A nanobody against an actinomycete nucleotidyl transferase domain protein

The target is a polymerase nucleotidyl transferase domain-containing protein from Actinomycetes: MTTAAFPTSLHRTVLEVVLTELRADPDVRGVLLSGSLARGTGRPDSDLDVLVVTALDPVRRAPWRSRRRPLPVDLVPRTAEQWRSCFAPHRVGDESWGYAFLDGVPLHDPDGAVAELIADAAAIHAGYRTPAPVKAHYAELWTHVVPKMQAVRQRGDPVETGWAAAVMTNELLRTLWAANDLPNPSLDLGTCQRHLDDLKAPAGATDLMRAVLRAAPRDALRLQLELVADVLPLLAARDAAPPPPGAKGGAYR

The starting binder is a nanobody: EVQLVESGGGVVQPGGSLRLSCAASGFTRDSPVMYWYRQAAGIERELIAYIKKDGTTFYVDSVKGRFTISRDNSENTMYLQMNSLRAEDTGLYYCARYPGVEGGIVLPGERWYHWGQGTLVTVSS

Predicted complex (target, then binder):
């Protein structure tokens, strides 16, 4: 087994301290590293994102008080049942924590609770279909947003254009995942970028969305409006395609 | 330390059956979850089934009802019975095992799961 590289030695040291503390807590059933470090994209300024599987509902116990630490540590505790309930978005705006488990690095798992949650996330994501009301929401959203953004584009004001491109990026990403019958990964940009290749429709969506993310606001807005036009017919489809097959090397894709 | 060896692949006609085996050795604990993946030419590996230590199973829709996964915890062996095989089932079949958290922190890109070498299944029409 090879030891993985950290963005800095401080990240390793702080994680080892946190892990030692969590392993000593009898309520802790498992620990998972998530976020940029788990994805292999950590930077010297990255936070430590740590998911904790607890035996007891965290609401019923004193919150873990983070000690003062040399870098930010984000501890998210939930029971196994609570975590599992976060893997299949049901409503507009819901996001799947399943991606964090599928991309995550188990750090402590004496009873296999983390392994089982990773397997559950894979199974739930593989069978996922975006609920029809969620698809309908995005179809309706764009009937209002497209004319407004076309007007912004025609006026050409740089301030309006910059604001519009930023707003449209988030909504367009959510629309694309919904249209593809994929759970929403938009907990953060890093997760979205890691999973862009899962988007199979419309043709060229992944490449076009990458172009949007790199483009200046004026070009981004033009590309976004083109992509919306291509994705809208998919939101009306009654019998959505099955989830994309094995799009991921690892447990979930 | 850990070895996973798949066997049982071969050439079969459409509608035929094969039984794949995955023998695991060199690990110190039973795995909570063991997996079967397959890889068709030009496609990334895809999960097709898993089995938990307590016997709970999962199958992707494309194989459900045709494939049956099982494990023998006493022999550290996992099986995949594949019935009603189709041309699209052709590929390299891998078993994978959850590695546990023995030995230091391992970040992505270091191959978190233990994988076998694969066994080839060809369904020729």
């Amino acid at each position: 087994m090879t030891t993985a590289a950290f963005p800095t030695s401080l990240h390793r040291t702080v994680l080892e301290v946190v892990l030692t503390e969590l392993r000593a807590d009898p309520d802790v059933r498992g620990v998972l590293l998530s976020g940029s470090l788990a994805r292999g994209t950590g930077r010297p300024d990255s936070d430590l994102d740590v998911l904790v599987v607890t035996a007891l509902d965290p609401v019923r116990r004193a919150p873990w008080r983070s000690r003062r630490r040399p870098l930010p540590v984000d501890l998210v505790p939930r029971t196994a049942e609570q975590w599992r309930s976060c893997f299949a978005p049901h409503r507009v705006g819901d996001e799947s924590w399943g991606y964090a488990f599928l991309d995550g690095v188990p750090l402590h798992d004496p009873d296999g609770a983390v392994a089982e949650l990773i397997a559950d996330a894979a199974a739930i994501h593989a069978g996922y279909r975006t609920p029809a009301p969620v698809k309908a929401h995005y179809a309706e959203l764009w009937t209002h947003v497209v004319p407004k953004m076309q007007a912004v584009r025609q006026r050409g004001d740089p301030v309006e254009t910059g604001w519009a491109a930023a707003v449209m990026t988030n909504e367009l990403l959510r629309t694309l995942w919904a249209a593809n019958d994929l759970p929403n990964p938009s907990l953060d940009l890093g997760t979205c970028q890691r999973h862009l290749d899962d988007l199979k429709a419309p043709a060229g969506a992944t490449d076009l969305m990458r172009a949007v993310l790199r483009a200046a606001p004026r070009d981004a807005l033009r590309l976004q409006l083109e992509l919306v036009a291509d994705v809208l017919p998919l939101l009306a489809a009654r019998d959505a395609a099955p989830p994309p097959p094995g799009a991921k090397g690892g447990a979930y894709r | 330390e850990v070895q996973l060896v798949e066997s049982g692949g071969g050439v079969v006609q459409p509608g035929g059956s094969l039984r794949l085996s995955c023998a695991a050795s060199g690990f110190t604990r039973d795995s909570p979850v063991m997996y079967w993946y397959r890889q068709a030419a030009g496609i990334e590996r895809e999960l097709i089934a898993y089995i938990k230590k307590d016997g709970t199973t999962f199958y992707v829709d494309s194989v459900k009802g045709r494939f049956t996964i099982s494990r023998d915890n006493s022999e550290n062996t996992m099986y995949l019975q594949m019935n009603s095989l189709r041309a699209e089932d052709t590929g390299l079949y891998y078993c994978a095992r959850y590695p546990g958290v023995e030995g230091g922190i391992v970040l992505p890109g270091e191959r978190w799961y233990h994988w076998g070498q694969g066994t080839l299944v060809t369904v020729s029409s």

The site includes a target helix bearing Ala115, Glu116, Ala119, Asp120 and Ala123, and a strand and loop running from Val105 to Gly112. The binder's CDR1 and CDR2 loops lie against the helix, while CDR3 covers the strand and reaches toward the target's N-terminus. Numbering is sequential along each chain. All structures here are computed models, and all binding outcomes are predictions drawn from them, not measurements. Each design is compared with the parent sequence, the best up to that point.

The binder is changed by Gly109→Arg, and predicted binding is impaired. This CDR3 glycine has no steady target contact, and the variant cannot be placed reliably, so contacts do not explain the loss. Glycine stays.

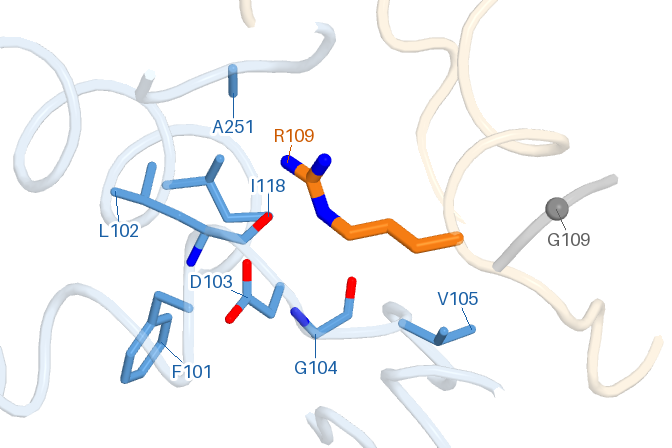
Gly109→Arg, overlaid on the parent pose near target Asp103, Gly104 and Val105, with the old side chain gray, the new orange and target residues blue. Each close-up shows one of several predicted models, with close polar atoms joined by dashes; the description keeps to bonds found in a majority of the models.

Introduced into CDR2, Lys53→Arg is a predicted improvement. The lysine makes no lasting contact, whereas arginine just reaches target Asp111. Its broad, positively charged tip may suit that acidic loop, though the contact is too slight to be a firm explanation. This design becomes the parent sequence.

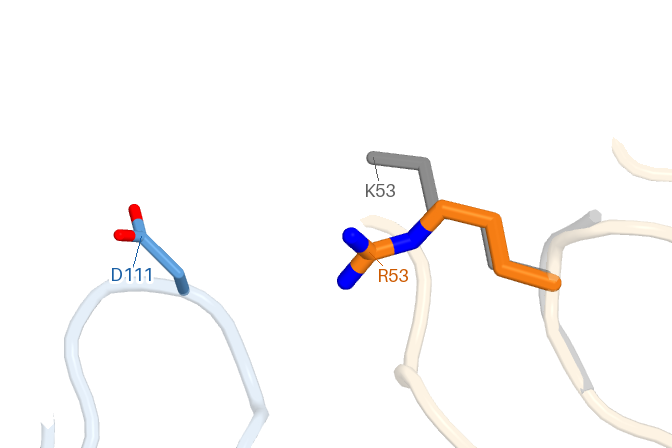
Lys53→Arg beside target Asp111.

The computed affinity of the Pro32→Gly/Gly103→Gln/Gly104→Ser variant comes out far behind that of the parent sequence. In the parent, binder Pro32 rests on target Gly112 and Ala115, binder Gly103 grazes target Arg23, and binder Gly104 has no steady partner. The variant has no dependable pose. Losing the proline ring could loosen CDR1, and replacing the glycines could restrict CDR3, but these effects cannot be separated. None of the changes is kept.

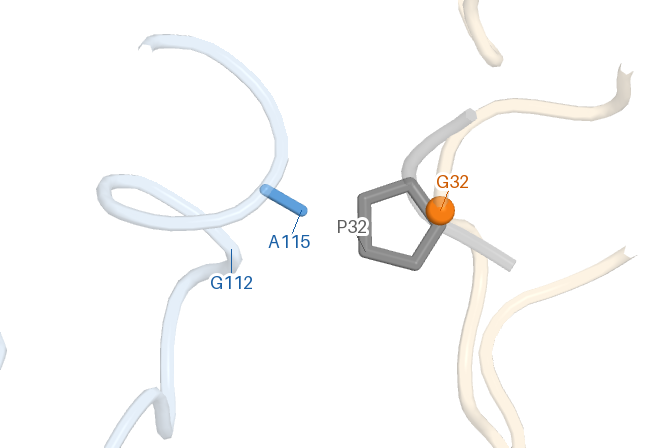
Pro32→Gly, overlaid on the parent pose at target Gly112 and Ala115.

Following Tyr98→Gln, the modelled complex is less stable. This CDR3 tyrosine lies against target Pro106, Asp109 and Ala115 and hydrogen-bonds to the aspartate. Glutamine retains only Ala115. The pose shifts, taking binder Ile105 off target Phe6 and binder Pro108 off target Ala38 and Val105. A new backbone hydrogen bond from binder Gly104 to target Arg23 does not compensate. Tyrosine, which seems to supply both a packing surface and a well-placed hydroxyl, is retained.

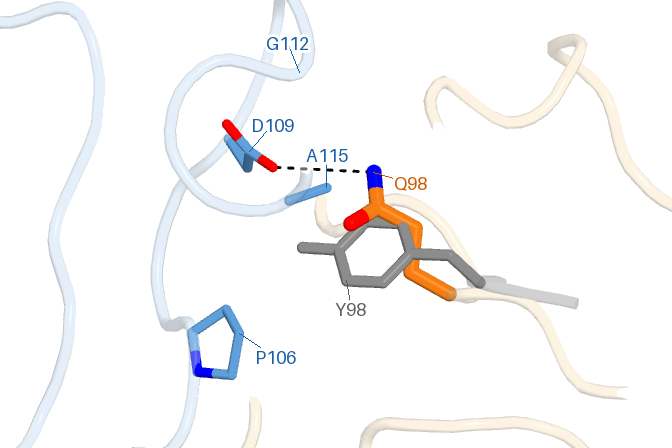
Tyr98→Gln among target Pro106, Asp109, Gly112 and Ala115.

Here Tyr98→His/Leu107→Phe/Pro108→Phe lowers predicted binding. Histidine meets target Ala115 and Ile118 but gives up Pro106 and the hydrogen bond to Asp109. Binder residue 107 moves from target Phe6 to Ala4, while residue 108 keeps target Ala38 and trades Val105 for Arg39 and Gly40. Binder Ile105 also leaves target Glu16. The result is consistent with a need for Tyr98, although either phenylalanine could contribute. The parent sequence stands.

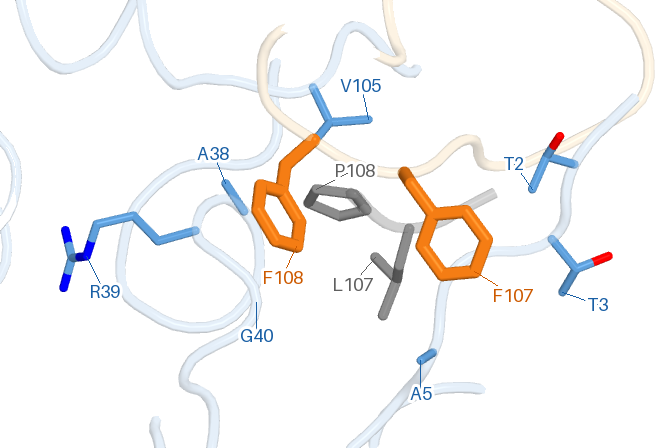
Pro108→Phe and Leu107→Phe near target Ala5, Ala38, Arg39, Gly40 and Val105.

Set against the parent sequence, the Tyr50→Leu/Val101→Leu/Pro108→Arg variant is predicted to bind tighter. In CDR2, Leu50 keeps contact with target Ala119 but lacks the tyrosine's hydrogen bond to that residue's backbone and its contact with Ala123. In CDR3, Leu101 covers the same target stretch as valine, Pro106 through Asp109, and Arg108 only brushes target Ala38 and Val105, where proline sat closely. The pose shifts, so the gain may reflect a better overall fit. All three changes are carried forward.

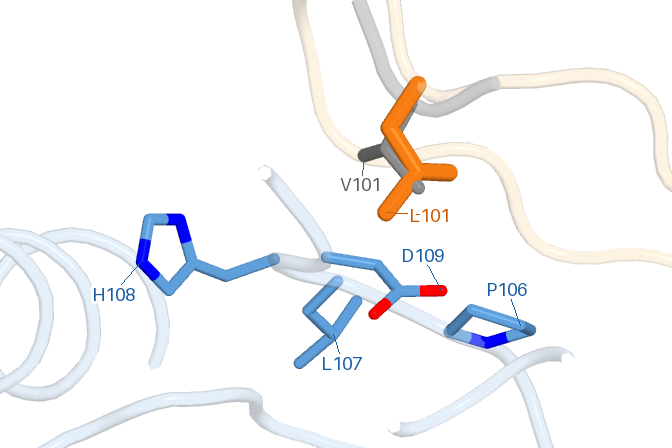
Val101→Leu against target Pro106, Leu107, His108 and Asp109.

The binder is changed by Leu50→Tyr, and what follows is a predicted impairment. Tyrosine recovers its hydrogen bond to the backbone of target Ala119 and its contact with Ala123, but the pose moves and binder Leu101 loses target Asp109. This reversal isolates position 50 and favors leucine in the present background. A smaller aliphatic side chain may let the alanine-rich helix settle in a way that is worth more than the hydrogen bond. Leucine stays.

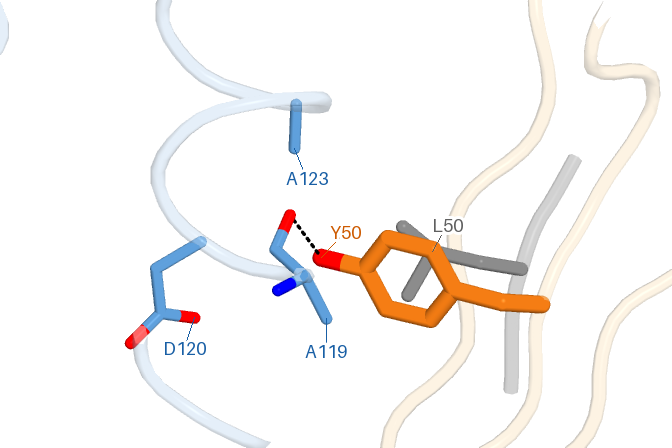
Leu50→Tyr beside target Ala119, Asp120 and Ala123.

Introduced into CDR1, Asp30→Pro is neutral for computed binding. Neither residue engages the target steadily. Binder Arg53 gains a hydrogen bond to the backbone of target Asp111 without evident benefit, and the change is not adopted.

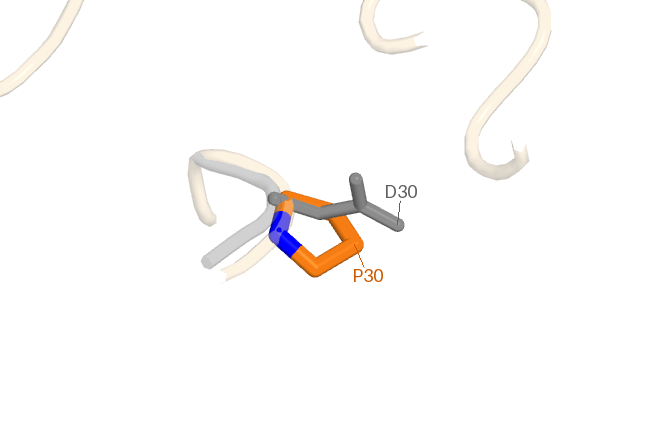
Asp30→Pro, with no target residue close enough to draw.

The expected affinity of the Gly109→Tyr variant comes out about even with that of the parent sequence. Unlike glycine, tyrosine reaches target Ala4, Arg39 and Gly40, and its backbone hydrogen-bonds to target Arg194. However, the pose shifts and binder Leu101 loses target Leu107, so gains and losses may cancel. Since a large ring is tolerated, size alone is unlikely to explain the earlier arginine result; repulsion by the target's nearby arginines is one possibility. Glycine is kept.

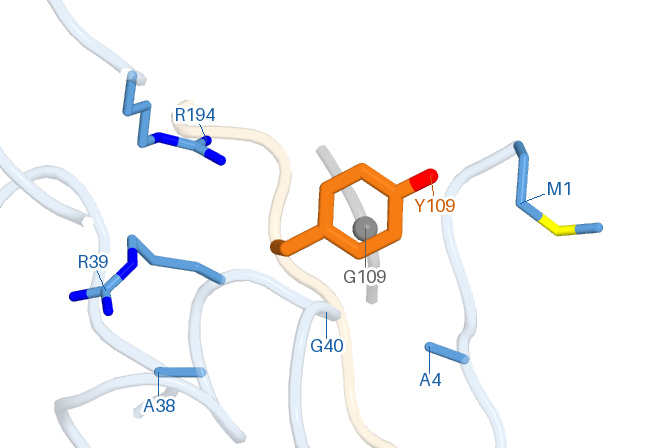
Gly109→Tyr near target Ala4, Arg39, Gly40 and Arg194.

Following Phe58→Thr, the complex is predicted to be far less stable. This CDR2 phenylalanine covers target Ala123 and Ala126, whose small methyl groups leave room for a broad ring to approach the helix. Short, polar threonine probably cannot replace that surface, though the variant yields no reliable pose to confirm it. Phe58 remains.

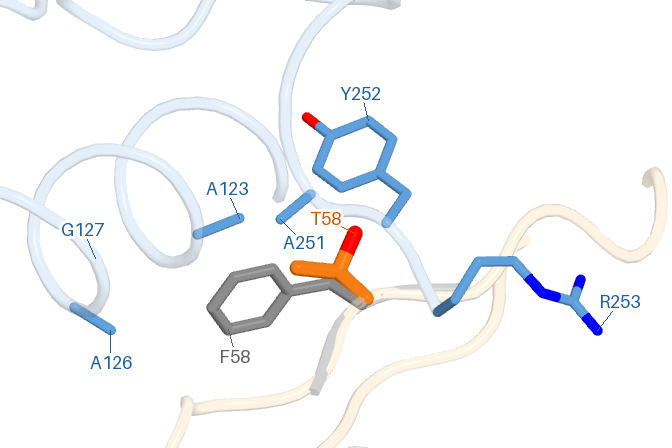
Phe58→Thr, overlaid on the parent pose near target Ala123, Ala126 and Gly127.

Here Lys52→Arg/Tyr98→Phe/Ile105→Leu sharply lowers modelled binding. Arginine keeps the lysine's salt bridge to target Asp120 and adds one to Glu116. Phenylalanine retains target Pro106 and meets Ile118, but loses Ala115 and, having no hydroxyl, the hydrogen bond to Asp109. Binder residue 105 stays on target Leu15, Glu16 and Leu107 while exchanging Leu19 for Phe6. Elsewhere, binder Pro32, Val33 and Leu101 lose target Gly112, Ala115 and His108, respectively. Chemically conservative changes can thus disturb a wide area. The missing hydroxyl is a plausible cause but is not isolated, and the whole set is dropped.

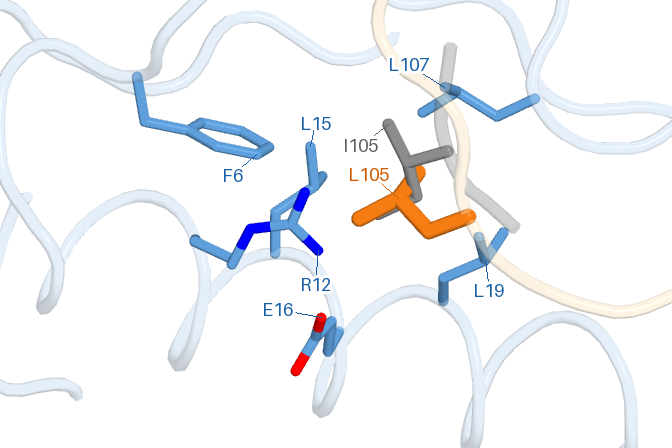
Ile105→Leu among target Phe6, Leu15, Glu16, Leu19 and Leu107.

The Leu107→Val variant and the parent sequence are predicted to bind about the same. The binder's leucine lies on target Ala5 and Phe6, whereas valine only skims target Thr2 and Val105, and binder Val33 loses target Ala115. This part of CDR3 appears to tolerate lighter packing. Leucine is retained.

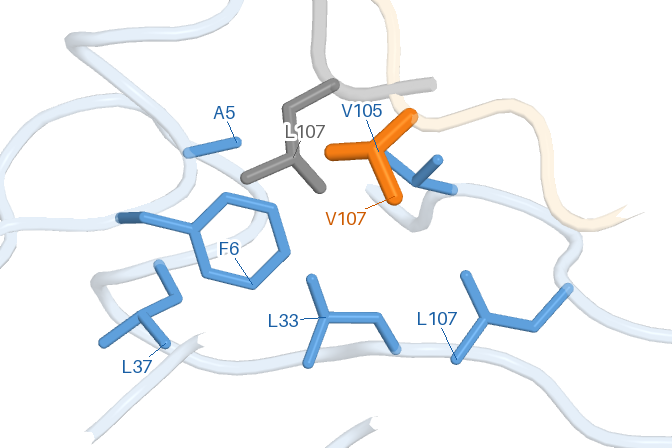
Binder Leu107→Val near target Ala5, Phe6, Leu33 and Val105.

The binder is changed by Tyr113→Lys, and predicted binding is enhanced. Neither side chain at this CDR3 position has a steady target contact, and binder Tyr35 loses its contact with target Ala119. The contacts do not account for the gain, which might arise indirectly through loop shape or charge. This design becomes the parent sequence.

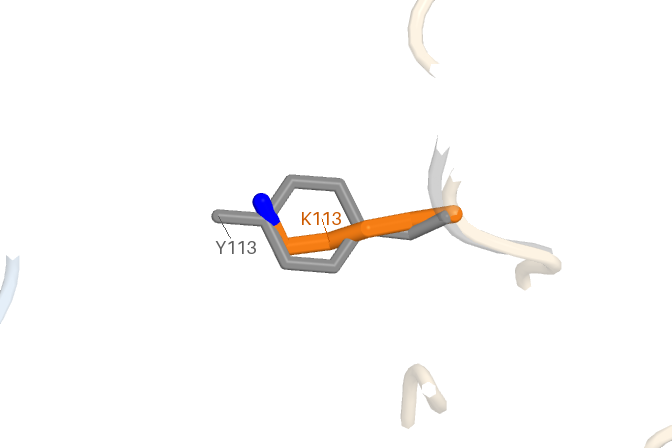
Tyr113→Lys, with no target residue close enough to draw.

Introduced together, Phe58→Leu/Leu101→Gly/Ile105→Gln are a large setback for predicted binding. In the parent, binder Phe58 covers target Ala123 and Ala126, Leu101 lies along target Pro106, His108 and Asp109, and Ile105 meets target Leu107. The variant cannot be positioned with confidence. Removing hydrophobic surface from both the helix and strand contacts probably causes the loss, but each change's share is unknown. None is kept.

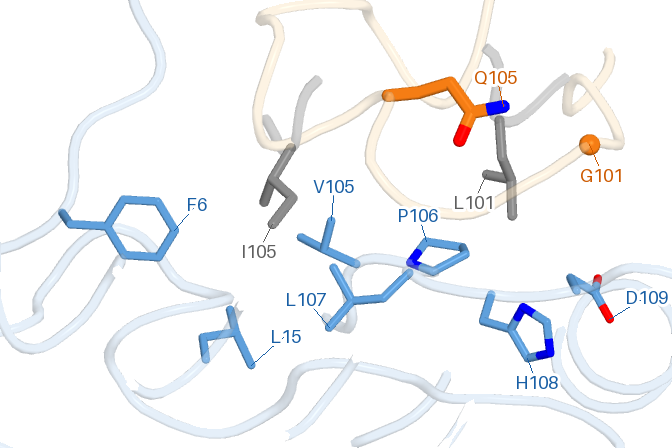
Ile105→Gln and Leu101→Gly, overlaid on the parent pose near target Phe6, Leu15 and Pro106 through Asp109.

The best design overall carries Tyr50→Leu/Lys53→Arg/Val101→Leu/Pro108→Arg/Tyr113→Lys. Its interface is modelled with confidence, and it is predicted to bind far better than the starting nanobody.

Its sequence is: EVQLVESGGGVVQPGGSLRLSCAASGFTRDSPVMYWYRQAAGIERELIALIKRDGTTFYVDSVKGRFTISRDNSENTMYLQMNSLRAEDTGLYYCARYPGLEGGIVLRGERWKHWGQGTLVTVSS

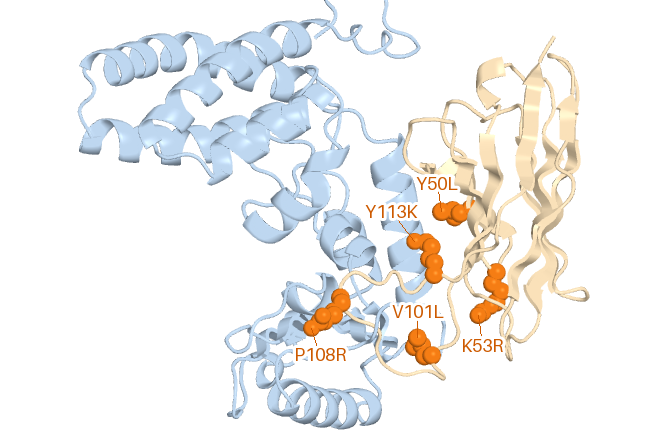
The whole final complex, with the target pale blue, the binder pale orange and side chains that differ from the start as orange spheres.

Along the target helix, the predictions favor nonpolar cover for the alanines: an aromatic ring at binder position 58, leucine rather than tyrosine at 50, and the compact Pro32 and Val33. Binder Lys52 pairs with target Asp120, and arginine is preferred to lysine at 53, near target Asp111. Along the target strand, they favor binder Tyr98, with its ring on target Pro106 and its hydroxyl at Asp109, supported by the binder's hydrophobic Leu101, Ile105 and Trp112. Away from direct contact, they prefer lysine to tyrosine at 113. Single changes support the choices at 50, 53, 58, 98 and 113; the rest depend on grouped changes or modelled contacts.

The predictions disfavor a small polar residue at binder position 58, replacement of Tyr98, arginine at 109, and stripping several hydrophobic contacts at once. They also give little reason to pursue an extra hydrogen bond or salt bridge when packing elsewhere is lost along with it.